The target is UDP-3-O-(3-hydroxymyristoyl)glucosamine N-acyltransferase from a Bacteroidales bacterium, possibly just one domain of it.

Target sequence: MEFTAPQIADFIQGTIVGDPSVKVKSFSKIEEGQPGTLSFLSNPKYNQYIYDCNASVILVNKDFEPEKEVKGTLIKVENAY

Starting nanobody, numbered sequentially along the chain: EVQLVESGGGLVQAGGSLRLSCAASGSISIILSQRWYRQAPGKQRELVASIYLNGSTDYVDSVKGRFTISRDNAENTLYLQMNSLKPEDTAVYYCWDLRVDGTITYYWGQGTQVTVSS

Co-folded model of the target and the binder:
């Protein structure tokens, strides 16, 4: 199945930052992100991978603040921890 | 692939309680969102309760304070605790998961009947 960023955000109560028109249908690890995929960034030790990640949508903790430009669209979700 | 199987439905008198379970089996997957829906005779399927990735919950107004959605990730099971049941709660109850199991996909359970007699 293919989902738009707004559809994903609605299902998970996330907030979109970036281009809302992007679509995803599969998952990729943050270190191997590819266009058309969804990636997660929840562990701060992996924060540096987000800047080279080509995933179209990246789920991040609500308080994540990028230090550089990010390629994909972010969906901020409140941390489940 | 994931299979969802509901249980715990049945016949109960008004004011009573039931606990519905939705057991997931199949491939290991990441859960993005989970919901309970219900469909009463002659009515459209309606959202009852949601539990989100961050563990927060939401409910339709008619069940707030009476129903509680929860999950046990170790048991791969979603729950709906239904208290203070009313005849208008009579419906087939369905679980629904949005998951990542190679692709992003949602799944429906088969449904379990809940009948509340007056």
């Amino acid at each position: 199945m293919e989902f738009t960023a707004p559809q994903i955000a609605d299902f998970i109560q996330g907030t979109i930052v970036g281009d809302p028109s992007v679509k995803v249908k599969s998952f990729s690890k943050i270190e191997e992100g590819q266009p058309g995929t969804l990636s997660f960034l929840s562990n701060p030790k992996y924060n540096q991978y987000i800047y080279d990640c080509n995933a179209s949508v990246i789920l991040v903790n609500k308080d994540f603040e990028p230090e550089k430009e990010v390629k994909g669209t972010l969906i901020k979700v409140e941390n489940a921890y | 692939e994931v299979q969802l199987v509901e249980s715990g439905g049945g016949l109960v008198q008004a004011g009573g309680s039931l606990r519905l379970s939705c057991a997931a089996s199949g491939s290991i997957s990441i859960i993005l969102s989970q919901r309970w829906y219900r469909q009463a005779p002659g009515k459209q399927r309606e959202l009852v309760a949601s539990i989100y990735l961050n563990g927060s919950t939401d409910y339709v107004d008619s069940v707030k304070g009476r129903f509680t959605i929860s999950r046990d990730n170790a048991e791969n099971t979603l729950y709906l605790q239904m208290n203070s049941l009313k005849p208008e709660d009579t419906a087939v109850y369905y679980c629904w998961d949005l998951r990542v199991d190679g692709t992003i996909t949602y799944y429906w359970g088969q449904g379990t009947q809940v009948t509340v007699s007056s």

All structures and binding outcomes here are computed, and none has been measured.

Round 1 changes the nanobody's Thr103 to Glu and Thr105 to Asp, both in CDR3, and the predicted verdict is beneficial. Glu103 only grazes the target, as threonine did. Asp105 trades packing against target Met1 for a hydrogen bond to its backbone, and binder Ile104 gains a backbone hydrogen bond there too. The pair may anchor the target's N-terminus better, and this design becomes the template.

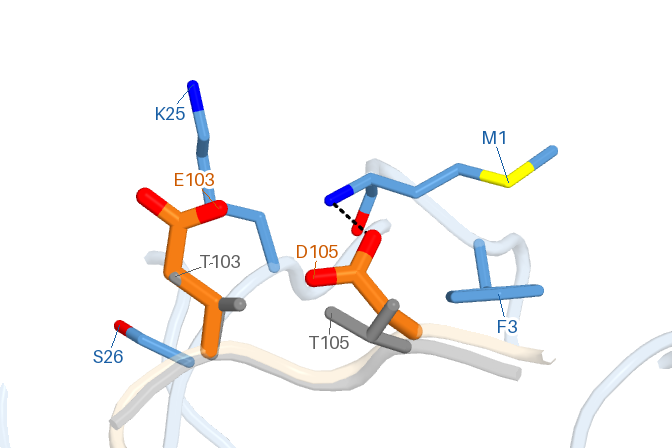
Thr103 to Glu and Thr105 to Asp near target Met1, Phe3, Lys25 and Ser26, with old side chains gray, new ones orange and the target blue. In every panel, a dashed line is a polar contact in that particular model; some don't hold up in repeat predictions, and the text doesn't count them.

In round 2, Ser33 to Asn in CDR1 is predicted to enhance affinity. Asparagine still packs against target Phe11 but lacks serine's hydrogen bond to that backbone, while binder Ile30 gains contact with target Phe27. A better-seated loop may outweigh the lost bond. Asn33 joins the template.

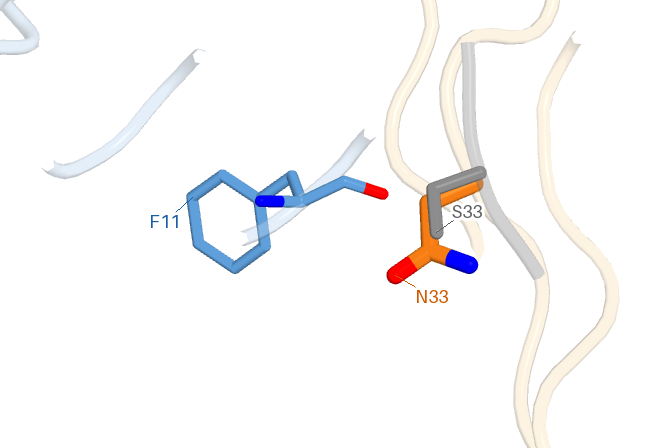
Ser33 to Asn beside target Phe11.

With Asn33 to Met and Glu103 to Thr in round 3, predicted binding falls sharply. The template touches target Phe11 and the Met1, Lys25 and Ser26 region through these positions, but the variant cannot be placed reliably. Blame cannot be divided between the mutations.

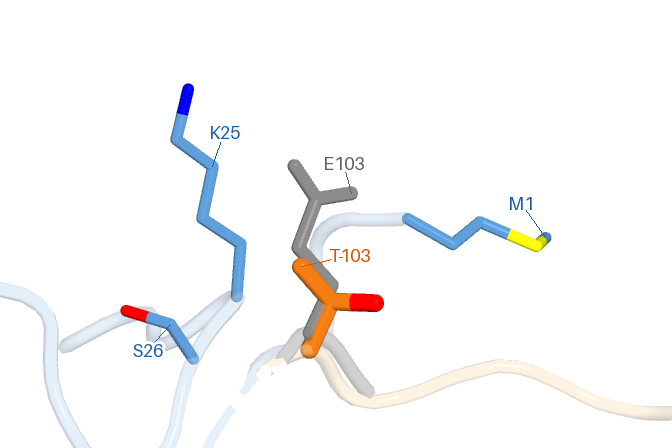
Glu103 to Thr near target Met1, Lys25 and Ser26.

Round 4's mutant, Tyr52 to Lys in CDR2 with Gly102 to Phe in CDR3, should bind far less avidly than the template. Lysine still lies against target Phe11, Ile12 and Gln13, and position 102 keeps its backbone hydrogen bond with target Phe27. However, the binder's Ile30 leaves Phe27 and its Asp105 loses the Met1 bond. A flexible, charged chain may be a poor substitute for a flat ring.

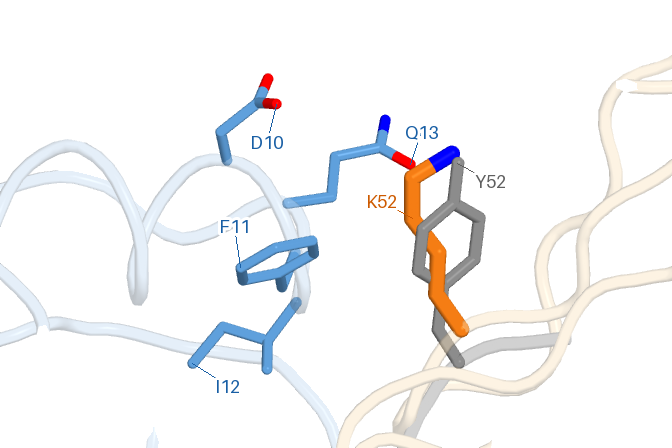
Tyr52 to Lys beside target Asp10, Phe11, Ile12 and Gln13.

Round 5 tries Asn33 to Ile with Leu53 to Met, a variant to drop, since modelled binding is much weaker. Ile33 stays on target Phe11, and Met53 packs against target Ile12, Phe40, Leu59 and Ala80, where leucine made little contact. Yet binder Ile104 and Asp105 lose their bonds to Met1, and Ile30 loses Phe27. Extra local packing may come at the expense of the overall fit.

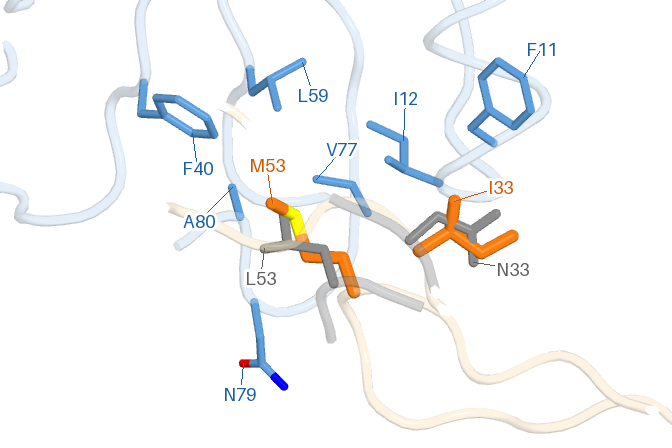
Leu53 to Met and Asn33 to Ile among target Phe11, Ile12, Phe40, Leu59 and Ala80.

For Leu53 to Ser with Tyr106 to Lys in round 6, the computed verdict is strongly detrimental. No dependable binding arrangement emerges. Leu53 lightly touched a hydrophobic patch and Tyr106 covered target Met1 and Phe3, so both mutations plausibly remove useful nonpolar surface.

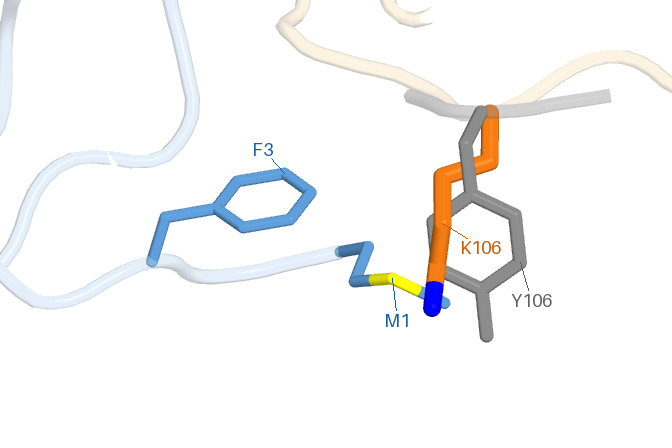
Tyr106 to Lys beside target Met1 and Phe3.

Round 7's pairing of Leu32 to Tyr and Asn33 to Glu is predicted to lower affinity greatly. In the template, Leu32 brushes target Phe11, Ile12 and Leu38, and Asn33 rests on Phe11. The variant's placement is uncertain, so crowding or a buried charge can only be suspected.

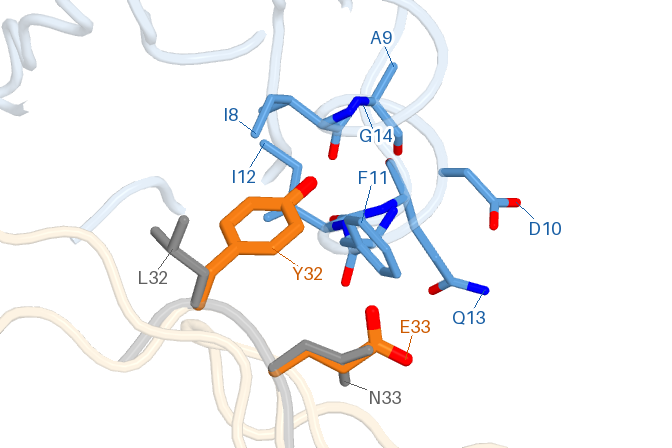
Leu32 to Tyr and Asn33 to Glu, laid onto the earlier design's pose near target Ile8 through Gly14.

With Ile30 to Tyr and Ser56 to Leu in round 8, expected binding goes down. Tyr30 keeps target Phe27 and adds Phe40 and Tyr81, while position 56 still only skims target Gln13. Binder Asp105 loses its Met1 bond, so the larger ring may shift the nanobody, although neither mutation is tested alone.

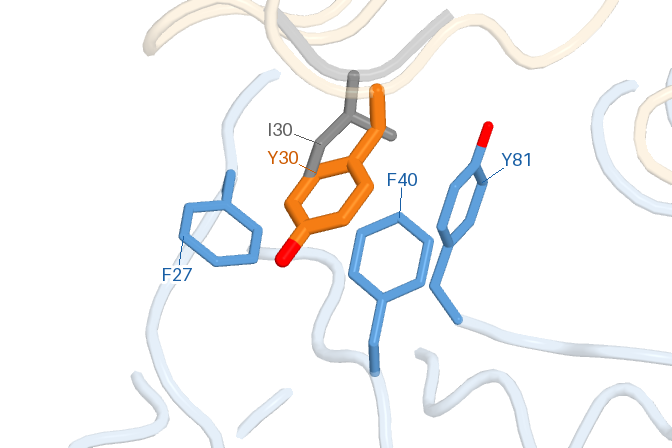
Ile30 to Tyr among target Phe27, Phe40 and Tyr81.

The Tyr52 to Gln mutant of round 9 should bind less avidly than the template. Glutamine keeps target Ile12 and Gln13 but lets go of Phe11, and binder Tyr106 loses target Phe3. A new hydrogen bond from binder Asn33 to the Phe11 backbone does not compensate. This single mutation suggests that tyrosine's ring matters.

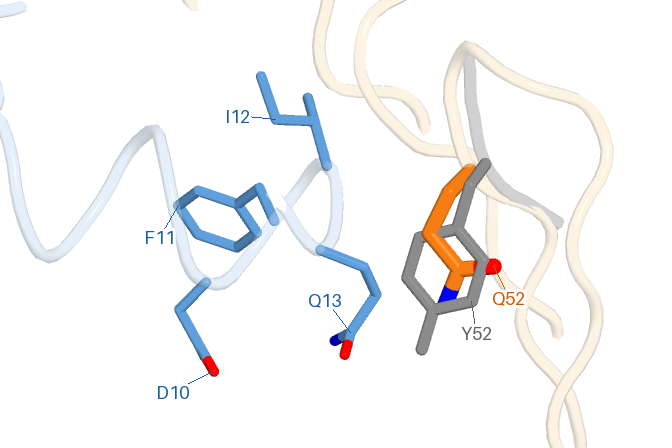
Tyr52 to Gln beside target Asp10, Phe11, Ile12 and Gln13.

Round 10 combines Ile30 to Leu with Leu53 to Glu, and is set aside for much weaker predicted binding. Leu30 preserves the contact with target Phe27. Glu53 retains only a faint touch on target Phe40, losing Ile12 and Leu59. A carboxylate beside this oily patch is the likelier problem.

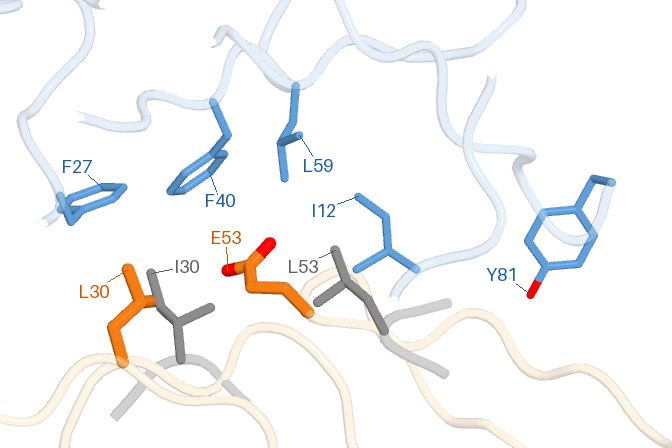
Ile30 to Leu and Leu53 to Glu near target Ile12, Phe27, Phe40, Leu59 and Tyr81.

Round 11 tests Asn33 to Arg alone, and the prediction is severely detrimental. Asparagine fitted against target Phe11, whereas arginine yields no credible complex. Together with the Met, Ile and Glu variants, this suggests a site suited to small, neutral, polar side chains.

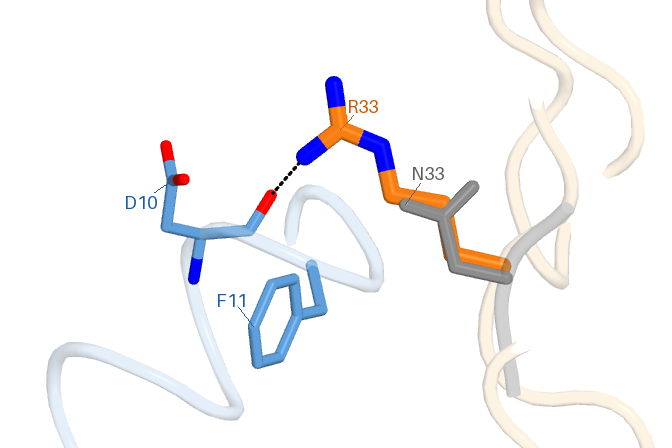
Asn33 to Arg near target Asp10 and Phe11.

In round 12, Asn54 to Ala with Tyr106 to Ser is modelled as strongly affinity-lowering. Ala54 touches target Glu78 but cannot make asparagine's hydrogen bond to its backbone. Ser106 loses target Phe3 and hardly reaches Met1, and binder Ile30 moves from Phe27 to Tyr81. Either the missing bond or the missing ring could be costly.

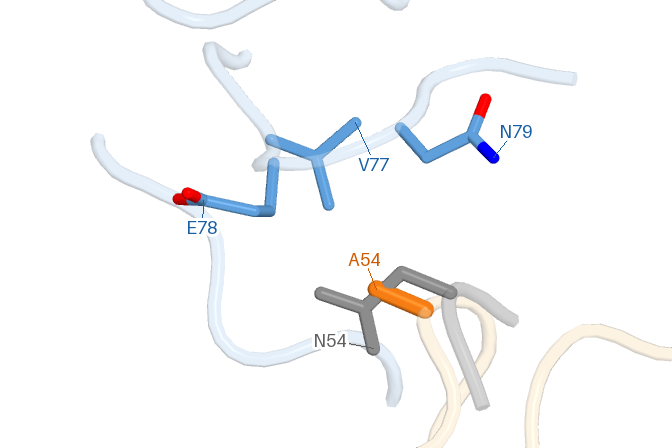
Asn54 to Ala beside target Val77, Glu78 and Asn79.

With Leu32 to Phe and Tyr52 to His in round 13, computed binding declines. Phe32 packs more fully, against target Ile8, Ile12 and Leu38, while His52 exchanges packing on Phe11 for a hydrogen bond to its backbone. Binder Ile104 loses Leu38 and Asp105 loses its Met1 bond, so the added bulk may displace CDR3. The template stands.

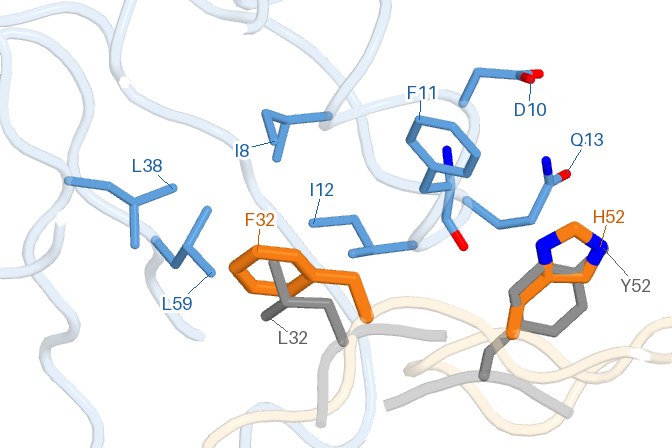
Tyr52 to His and Leu32 to Phe among target Ile8, Phe11, Ile12, Gln13 and Leu38.

Round 14's mutant, Ile28 to Thr in CDR1 with Asp58 to Trp in CDR2, should bind more avidly than the template. Position 28 has no stable target contact before or after, and Trp58 gives up aspartate's faint touch on target Gln13. The contacts do not explain the gain. Both mutations enter the template.

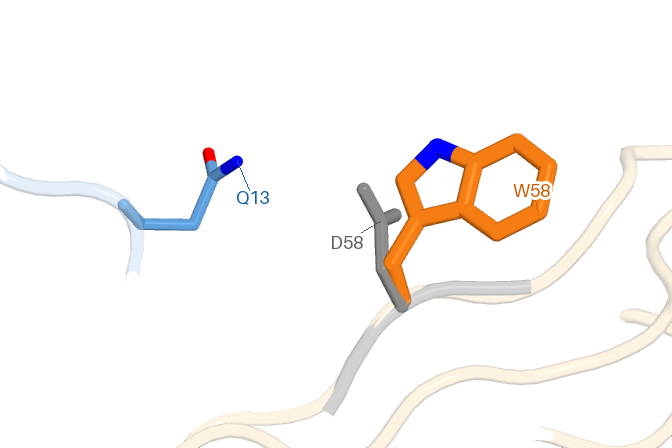
Asp58 to Trp near target Gln13.

Round 15 repeats Tyr52 to Gln on the new template, and it is discarded, with predicted binding far weaker. Glutamine now hydrogen-bonds to target Gln13 but again abandons Phe11, and binder Asn54 loses its bond to target Glu78. Binder Asn33 again bonds to the Phe11 backbone, but these polar gains apparently cannot replace aromatic packing.

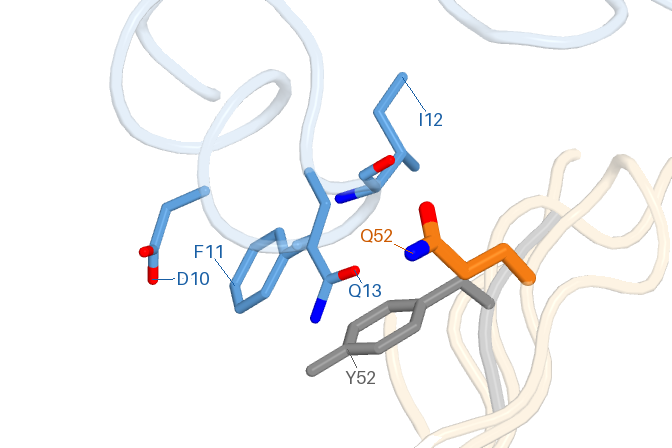
Tyr52 to Gln beside target Asp10, Phe11, Ile12 and Gln13.

For Val100 to Asp with Asp105 to Gly in round 16, the modelled verdict is heavily detrimental. The variant has no trustworthy placement. Val100 packed against target Phe27, a poor neighbor for a charge, and Asp105 bonded to the Met1 backbone through a side chain that glycine lacks. Either change could unsettle CDR3.

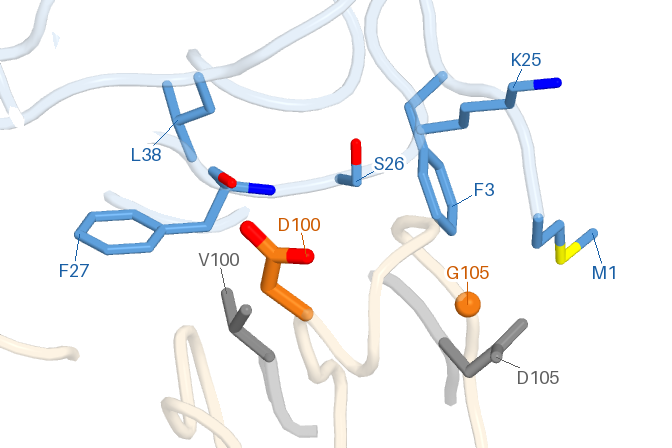
Asp105 to Gly and Val100 to Asp, laid onto the earlier design's pose near target Met1, Phe3 and Phe27.

Round 17's Asn54 to Gly with Asp105 to Thr is predicted to reduce affinity steeply. Gly54 loses the packing on target Val77 and the Glu78 bond, only brushing Asn79. Thr105 and its neighbor Ile104 no longer bond to target Met1. Two separate anchors appear to loosen together.

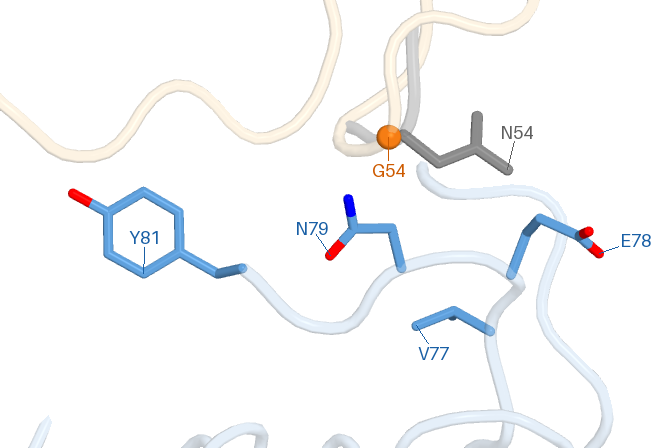
Asn54 to Gly near target Val77, Glu78, Asn79 and Tyr81.

With Asn54 to Gly and Gly102 to Pro in round 18, expected binding drops. Gly54 makes a backbone hydrogen bond to target Asn79, and Pro102 makes one with target Phe27, which glycine only skimmed. These apparently do not repay the lost Val77 and Glu78 contacts, though proline may carry its own cost.

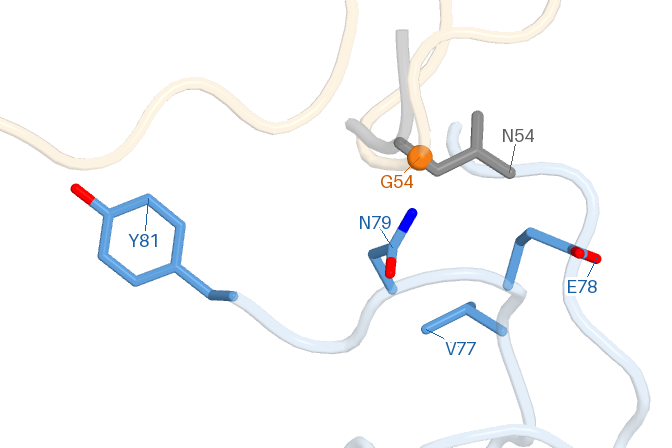
Asn54 to Gly beside target Val77, Glu78, Asn79 and Tyr81.

The best design is the template from round 14, carrying Thr28, Asn33, Trp58, Glu103 and Asp105. It is predicted to bind far better than the starting nanobody, with a confidently modelled interface.

Final sequence: EVQLVESGGGLVQAGGSLRLSCAASGSTSIILNQRWYRQAPGKQRELVASIYLNGSTWYVDSVKGRFTISRDNAENTLYLQMNSLKPEDTAVYYCWDLRVDGEIDYYWGQGTQVTVSS

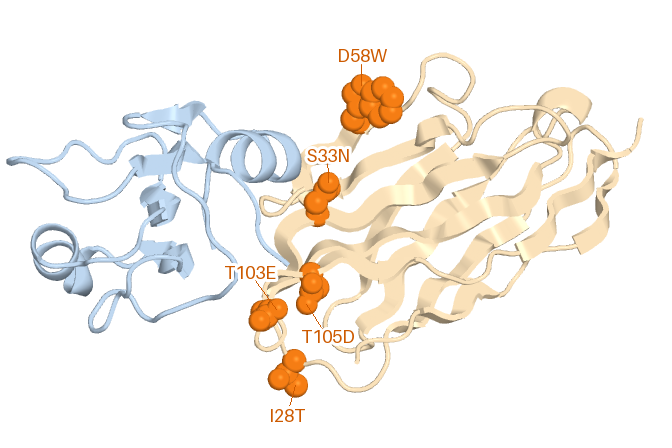
The whole final complex, with the target pale blue, the binder pale orange and side chains that differ from the start shown as orange spheres.

The predictions favor a binder that covers this target's hydrophobic residues and secures the edges with hydrogen bonds to its backbone. Target Phe11 is central, surrounded by binder Asn33, Arg35, Tyr52, Trp96 and Leu98. Single mutations support tyrosine at 52 and a compact, neutral, polar residue at 33. Aliphatic side chains at binder positions 30, 32, 53 and 100 suit the surface formed by target Ile12, Phe27 and Phe40.

At the edges, the predictions favor binder Asn54 bonding to target Glu78, and acidic residues at 103 and 105, both of which bond to the Met1 backbone in the final model. Binder Ile104 pairs its backbone with target Met1 and Lys25 while packing against Phe3, Val24 and Leu38, and Tyr106 covers Met1 and Phe3. Much of this evidence comes from paired mutations, so individual preferences remain tentative.

The predictions disfavor long or charged residues at 33, replacing the tyrosines at 52 and 106, and acids at 53 or 100. They also caution against added bulk that gains local packing while CDR3 loses its hold on the target's N-terminus.